Student: The target is GreA, a bacterial transcription elongation factor. Its sequence is: MSVSYLSKEGYEELEQKLNNLVKVRRREIAQQIETARAHGDLKENAEYKAAKEAQAFNEIQISELSGKLSSARILDYSTVTTDRGCIGTKVTFLDLEYNEEETYALVAEEEADFSKNKVSVSSPVGKGLVGKAVGDITEITVPAGTLKYKILKIEKAI

The starting minibinder is: SKEEHKEMRKLLRFLLRVVMPKNEEEEKLVKELVEISKKYEKADDEDEEELEKLKKEAEEIIEEIKKMQ

Co-folded model of the target and the binder:
Amino acid sequence: MSVSYLSKEGYEELEQKLNNLVKVRRREIAQQIETARAHGDLKENAEYKAAKEAQAFNEIQISELSGKLSSARILDYSTVTTDRGCIGTKVTFLDLEYNEEETYALVAEEEADFSKNKVSVSSPVGKGLVGKAVGDITEITVPAGTLKYKILKIEKAI
Amino acid sequence: SKEEHKEMRKLLRFLLRVVMPKNEEEEKLVKELVEISKKYEKADDEDEEELEKLKKEAEEIIEEIKKMQ
Repeated sequence: MSVSYLSKEGYEELEQKLNNLVKVRRREIAQQIETARAHGDLKENAEYKAAKEAQAFNEIQISELSGKLSSARILDYSTVTTDRGCIGTKVTFLDLEYNEEETYALVAEEEADFSKNKVSVSSPVGKGLVGKAVGDITEITVPAGTLKYKILKIEKAI
Repeated sequence: SKEEHKEMRKLLRFLLRVVMPKNEEEEKLVKELVEISKKYEKADDEDEEELEKLKKEAEEIIEEIKKMQ
């Protein structure tokens, strides 16, 4: 499994989410199971089955998130260079189709977030921005067609 | 509202830049989203009825794609 480099904040968010699933959700589901058994009738069958399904789902999420954290490392931003797009940089480019500037932070898949303009380095646009220098024009094939971006600026994301 | 449609256009543009379909069902949904995005970009900003229809269609497809993740 490959190593994922996350911001300190991103790592802490995943860690907090895992803690919630283990320490809070697990207990809530155990209570739901106890409640279903206490009813002791036909309602118990449906309510109990739903609680057991929630338990199974919660355990799957715990396993997946635990695995992601075990392969994760906190990115040391002092080692990030800005001569080319890479994880830990934010890249400003001109979208030649719309003649608009956009800035995306290049992050691991686990930290991708539209609302914060964070793009995974494994996504089509992310792959197209990695390795590019200021002044480069990158062409990126996506389902919507071919994107053409001119790299204007590269800086550390933090 | 105009702000809601501006945000939806931005969301669609972002999603189409980052999503690569992994199977035939996702590919179909992504192709539908591409068509909606094209219509949304061409639609008259004052044609609120068309814009709301496109927004609703887009939201439904985005939700289906999220369920596959």

What is the site like?

Tutor: It combines strands and loops, with aromatic Y98, Y104, F114 and Y149, nonpolar V119, P124, V125 and P143, and acidic D95, E100 and E102. All structures and outcomes here are computed predictions that no measurement has verified.

Student: Does F14L/V19F/E41S in the binder leave its affinity intact?

Tutor: No, predicted affinity drops, and the model cannot place this variant reliably. Originally, F14 in the binder's first helix rests against target Y104, F114 and V119, V19 grazes P143, and E41 meets Y98. Leucine may fill the aromatic patch poorly, but the substitutions cannot be judged separately.

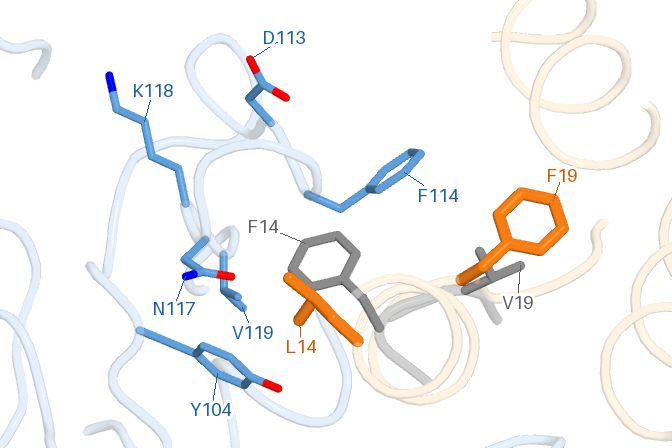
F14L and V19F near Y104, F114 and V119, with old side chains gray, new ones orange and target residues blue. Throughout, dashed lines are the polar contacts of just the one model drawn; only those that persist from model to model count as bonds in the text.

Student: True or false: L11Y/R13V/R17L would favor binding.

Tutor: False; it is predicted to disfavor binding, with no dependable pose. Binder L11 originally touches F114, while R13 pairs with target E100 and R17 with D95. R17 also hydrogen-bonds to Y104 and Y149. Valine and leucine can supply neither those charges nor those side-chain bonds.

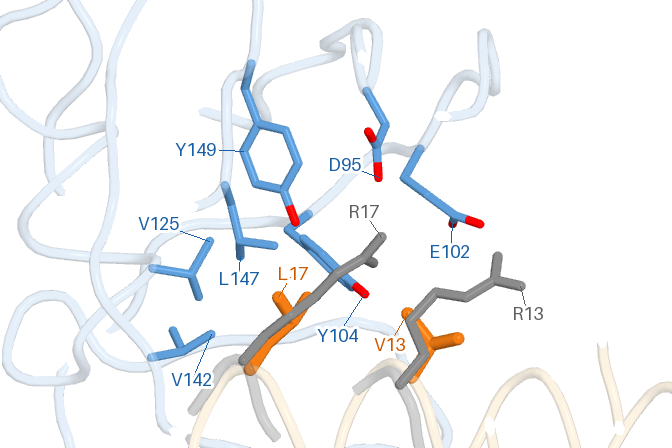
R17L and R13V with target D95, Y104 and Y149.

Student: What's the effect of F14Y/E41T?

Tutor: Positive, by prediction, making this the best design so far. Binder Y14 keeps the ring's packing and adds a hydrogen bond to the target's K118 backbone, while T41 gives up steady contact with Y98. The added hydroxyl is a plausible, though not isolated, cause.

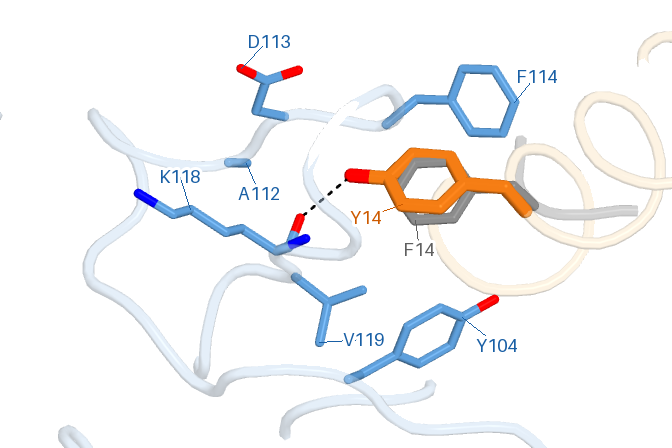
F14Y with target Y104, F114, K118 and V119.

Student: Should K10I/R13H/P21G be avoided?

Tutor: Yes, predicted binding drops sharply, and no credible complex emerges. Beforehand, binder K10 lies against F114, R13 reaches Y98 and E100, and loop residue P21 meets P143. Shorter, mostly neutral histidine probably loses the salt bridge, and glycine may slacken the loop.

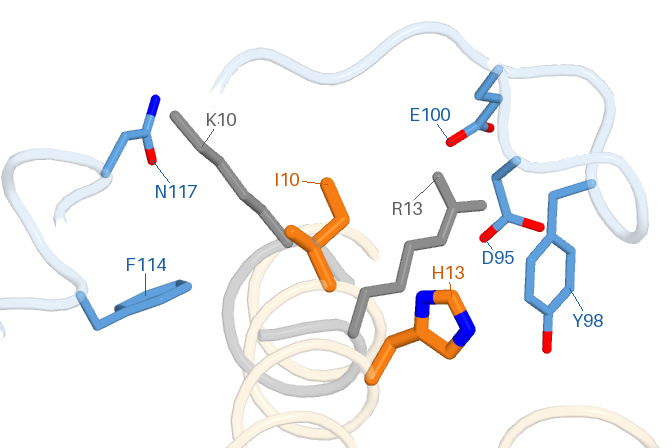
R13H and K10I with target Y98, E100 and F114.

Student: Is L11E/V18T/V34G likely to be harmful?

Tutor: No, likely beneficial, and it becomes the best design so far. Binder E11 still contacts F114, T18 preserves valine's packing against V119 and S123, and G34, in the second helix, only brushes A144. Binder Y14 gains a hydrogen bond to the D113 backbone, and K31 meets P143. The binder may settle differently, though no single substitution can take credit.

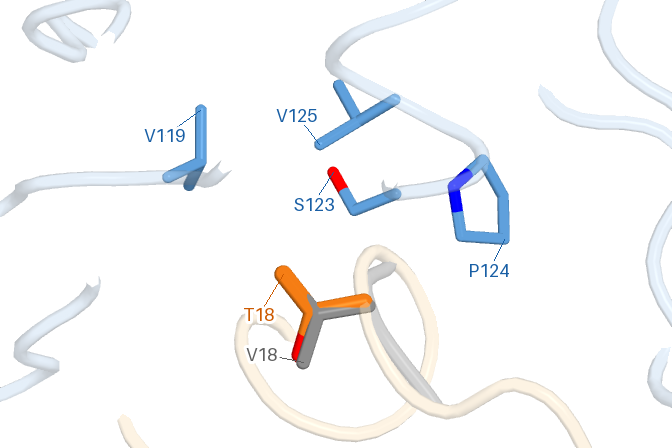
V18T with target V119 and S123.

Student: Would R13Q/M20F/E27Y tighten or loosen the grip?

Tutor: Loosen it, the model predicts. Binder F20 extends methionine's P124 contact to S123 and K127, and Y27 stays on P143. But neutral Q13 loses the E100 salt bridge and merely skims Y98, which may outweigh the added packing.

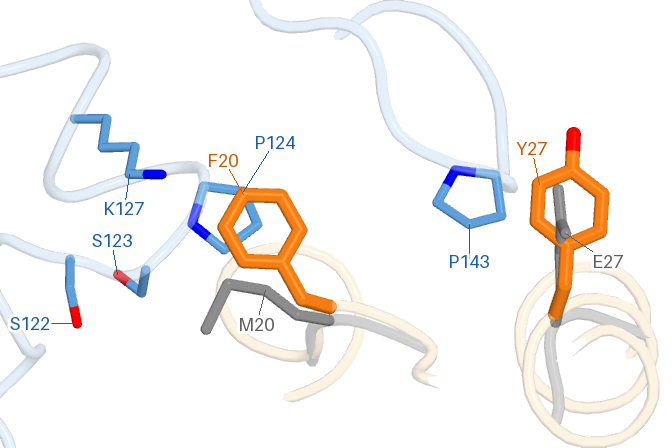
M20F and E27Y with target P124, K127 and P143.

Student: Does affinity survive S1Q/K10E/K31E?

Tutor: No, computed affinity falls. Binder position 1 still makes no lasting contact, while positions 10 and 31 remain against F114 and P143. The contacts don't explain the decline, but swapping lysines for glutamates could be unfavorable near an acidic target.

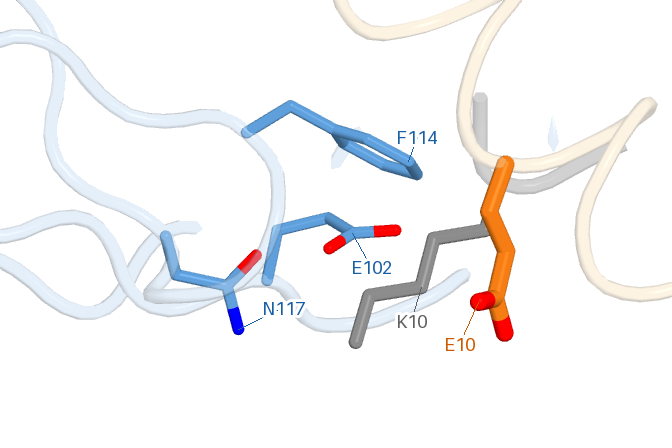
K10E with target E102, F114 and N117.

Student: True or false: Y14V/R17K/M20H would favor binding.

Tutor: False; it is predicted to disfavor binding strongly, leaving the pose uncertain. Valine lacks the ring and hydroxyl that binder Y14 uses around F114. Lysine keeps R17's charge but lacks its broad guanidinium group, suited to engaging D95, Y104 and Y149 together. Histidine's effect on the P124 contact is unknown.

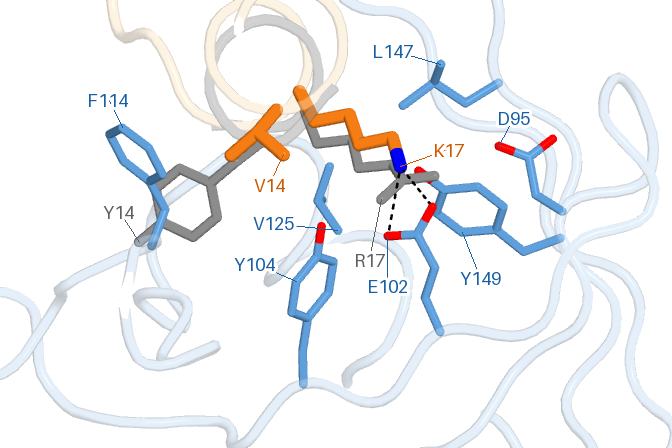
R17K and Y14V with target D95, Y104, F114 and Y149.

Student: What does E11D/R13N/E27V do?

Tutor: Negative, and heavily so in the predictions. Binder D11 stays on F114, but short N13 gives up the E100 salt bridge and Y98 packing, and V27 leaves P143. Binder K10 also loses F114, and Y14 its bond to D113, suggesting a disturbance along the first helix.

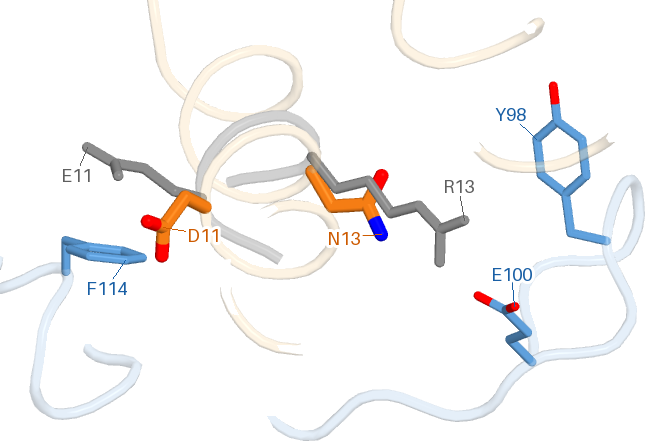
R13N and E11D with target Y98, E100 and F114.

Student: Should H5N/L16A/T18I be avoided?

Tutor: Yes, modelled binding falls steeply. Binder position 5 has no stable contact either way, A16 loses leucine's light touch on V142, A144 and L147, and I18 keeps V119 but loses S123. Although binder K38 gains a bond to A144, R17 loses packing on F93 and Y104 and its backbone bond with V125. Bulkier isoleucine may displace its neighbor.

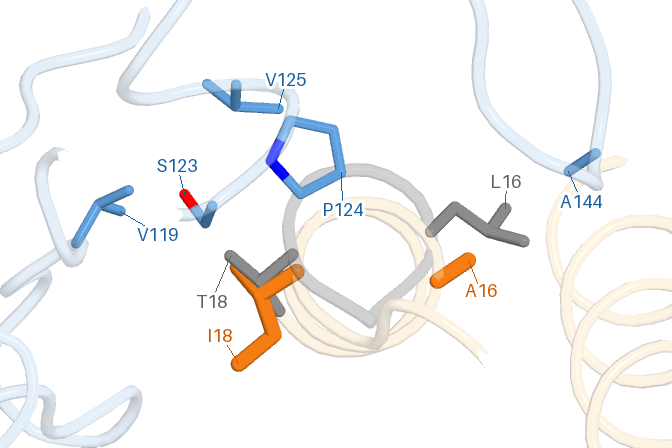
T18I and L16A with target V119, S123, V125 and A144.

Student: Is R17E/E27I/K31P likely to hurt?

Tutor: Yes, likely very harmful. Binder E17 retains the hydrogen bonds to Y104 and Y149 but replaces the D95 salt bridge with a like charge. Binder R13 pairs with D95 and leaves Y98. I27 and P31 largely lose P143, and proline may distort the second helix, so charge reversal is only one suspect.

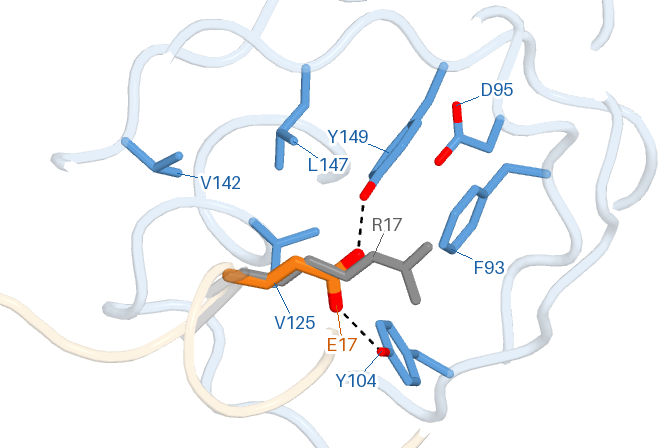
R17E with target D95, Y104 and Y149.

Student: Would K10R/G34A tighten or loosen the grip?

Tutor: Neither, likely, so it is not carried forward. Binder R10 stays on F114 and adds a hydrogen bond to N117, A34 grazes A144 just as glycine does, and V30 loses its packing on P143. An extra bond need not bring a net gain.

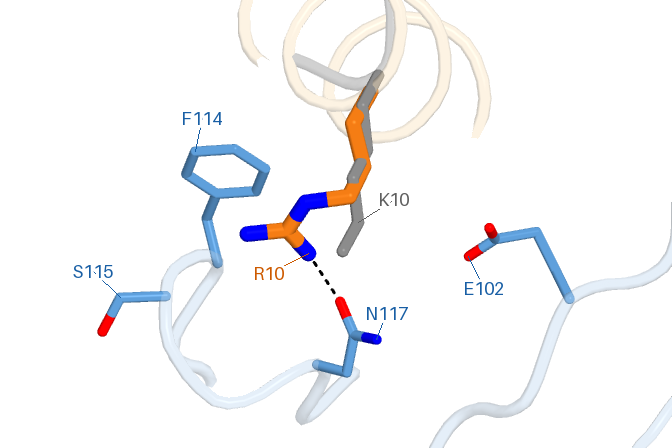
K10R with target F114 and N117.

Student: Does K10L/P21H leave affinity intact?

Tutor: No, it is expected to drop. Binder L10 still meets F114 and H21 still meets P143, so the contacts offer no explanation. Lysine's charge or proline's rigidity may matter.

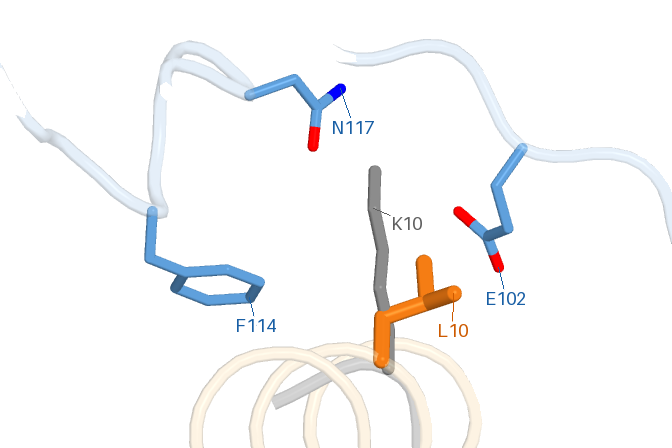
K10L with target E102 and F114.

Student: True or false: E7L/L15Y/M20Q would favor binding.

Tutor: True, as predicted, and it becomes the best design so far. Binder L7 offers F114 a nonpolar partner in place of glutamate, Q20 keeps P124, and Y15 makes no steady contact. Elsewhere, binder R13 gains a salt bridge with E102, Y14 packs against K118 and K42 against Y98, while R17 loses packing on F93 and Y149, and E27 on P143. The benefit belongs to the combination.

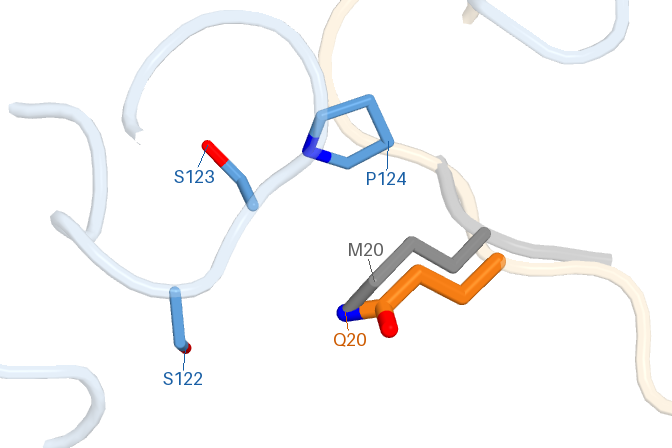
M20Q with target S122, S123 and P124.

Student: What's the effect of R13K/Y14N/V30L?

Tutor: Negative, with a large predicted loss and no trustworthy pose. Asparagine is probably too small to replace binder Y14's ring, and lysine may not span E100 and E102 as R13 does. V30 only skims P143 and A144 beforehand, and leucine's role is unclear.

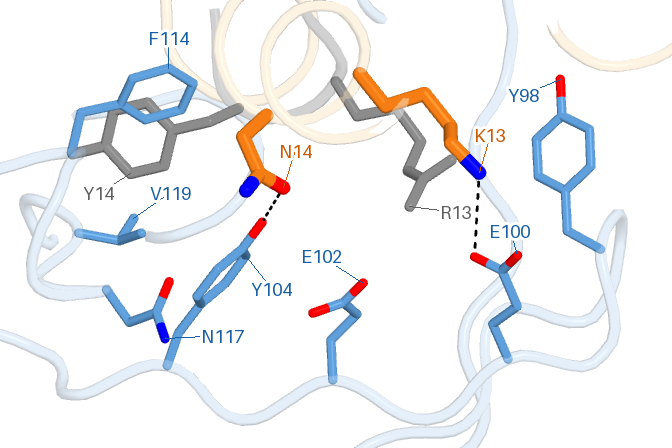
Y14N and R13K with target E100, E102, Y104 and F114.

Student: Should Q20I/P21D/T41N be avoided?

Tutor: Yes, predicted binding drops greatly. Binder I20 and D21 keep P124 and P143, and V30 gains packing on P143. However, T41 has by now come to rest on Y98, which N41 hardly reaches. Binder K42 also loses Y98, and Y14 its packing on K118. Replacing proline may reshape the loop and shift both helices.

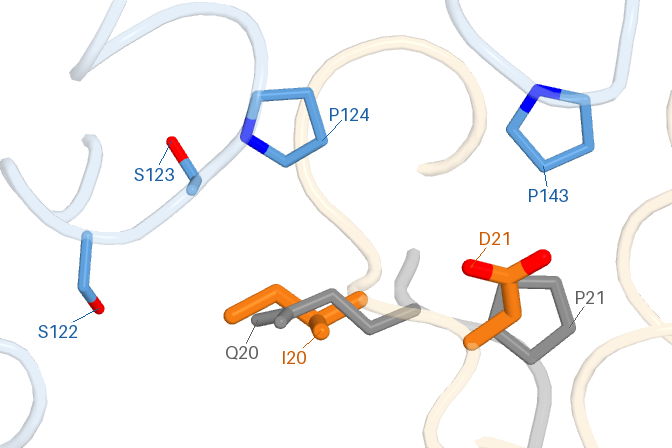
Q20I and P21D with target P124 and P143.

Student: Which design is best overall?

Tutor: The one combining F14Y/E41T, L11E/V18T/V34G and E7L/L15Y/M20Q. Its predicted binding is far better than the start's, with a confidently modelled interface.

Its sequence is: SKEEHKLMRKELRYYLRTVQPKNEEEEKLVKELGEISKKYTKADDEDEEELEKLKKEAEEIIEEIKKMQ

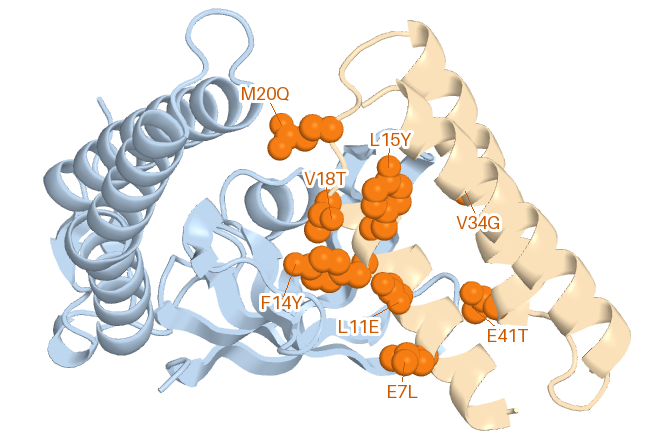
The final complex, with the target pale blue, the binder pale orange and side chains that differ from the start as orange spheres.

Student: So what does this target want from a binder?

Tutor: The predictions favor a first helix carrying R13, Y14 and R17. The arginines supply long, positive side chains for target D95, E100 and E102, with R17 also bonding to Y104, Y149 and the V125 backbone. Y14 puts a ring against Y104, F114 and V119 and hydrogen-bonds to the D113 and K118 backbone.

Around that core, they favor binder L7, K10 and E11 against F114, compact T18 by S123, Q20 and rigid P21 on the target's prolines, K31 by P143, and T41 and K42 on Y98.

They disfavor variants that replace either arginine, even with lysine, remove the ring at 14 or the proline at 21, enlarge 18, or lose the positive charge at 10. Because substitutions come in groups, each position's role remains an inference.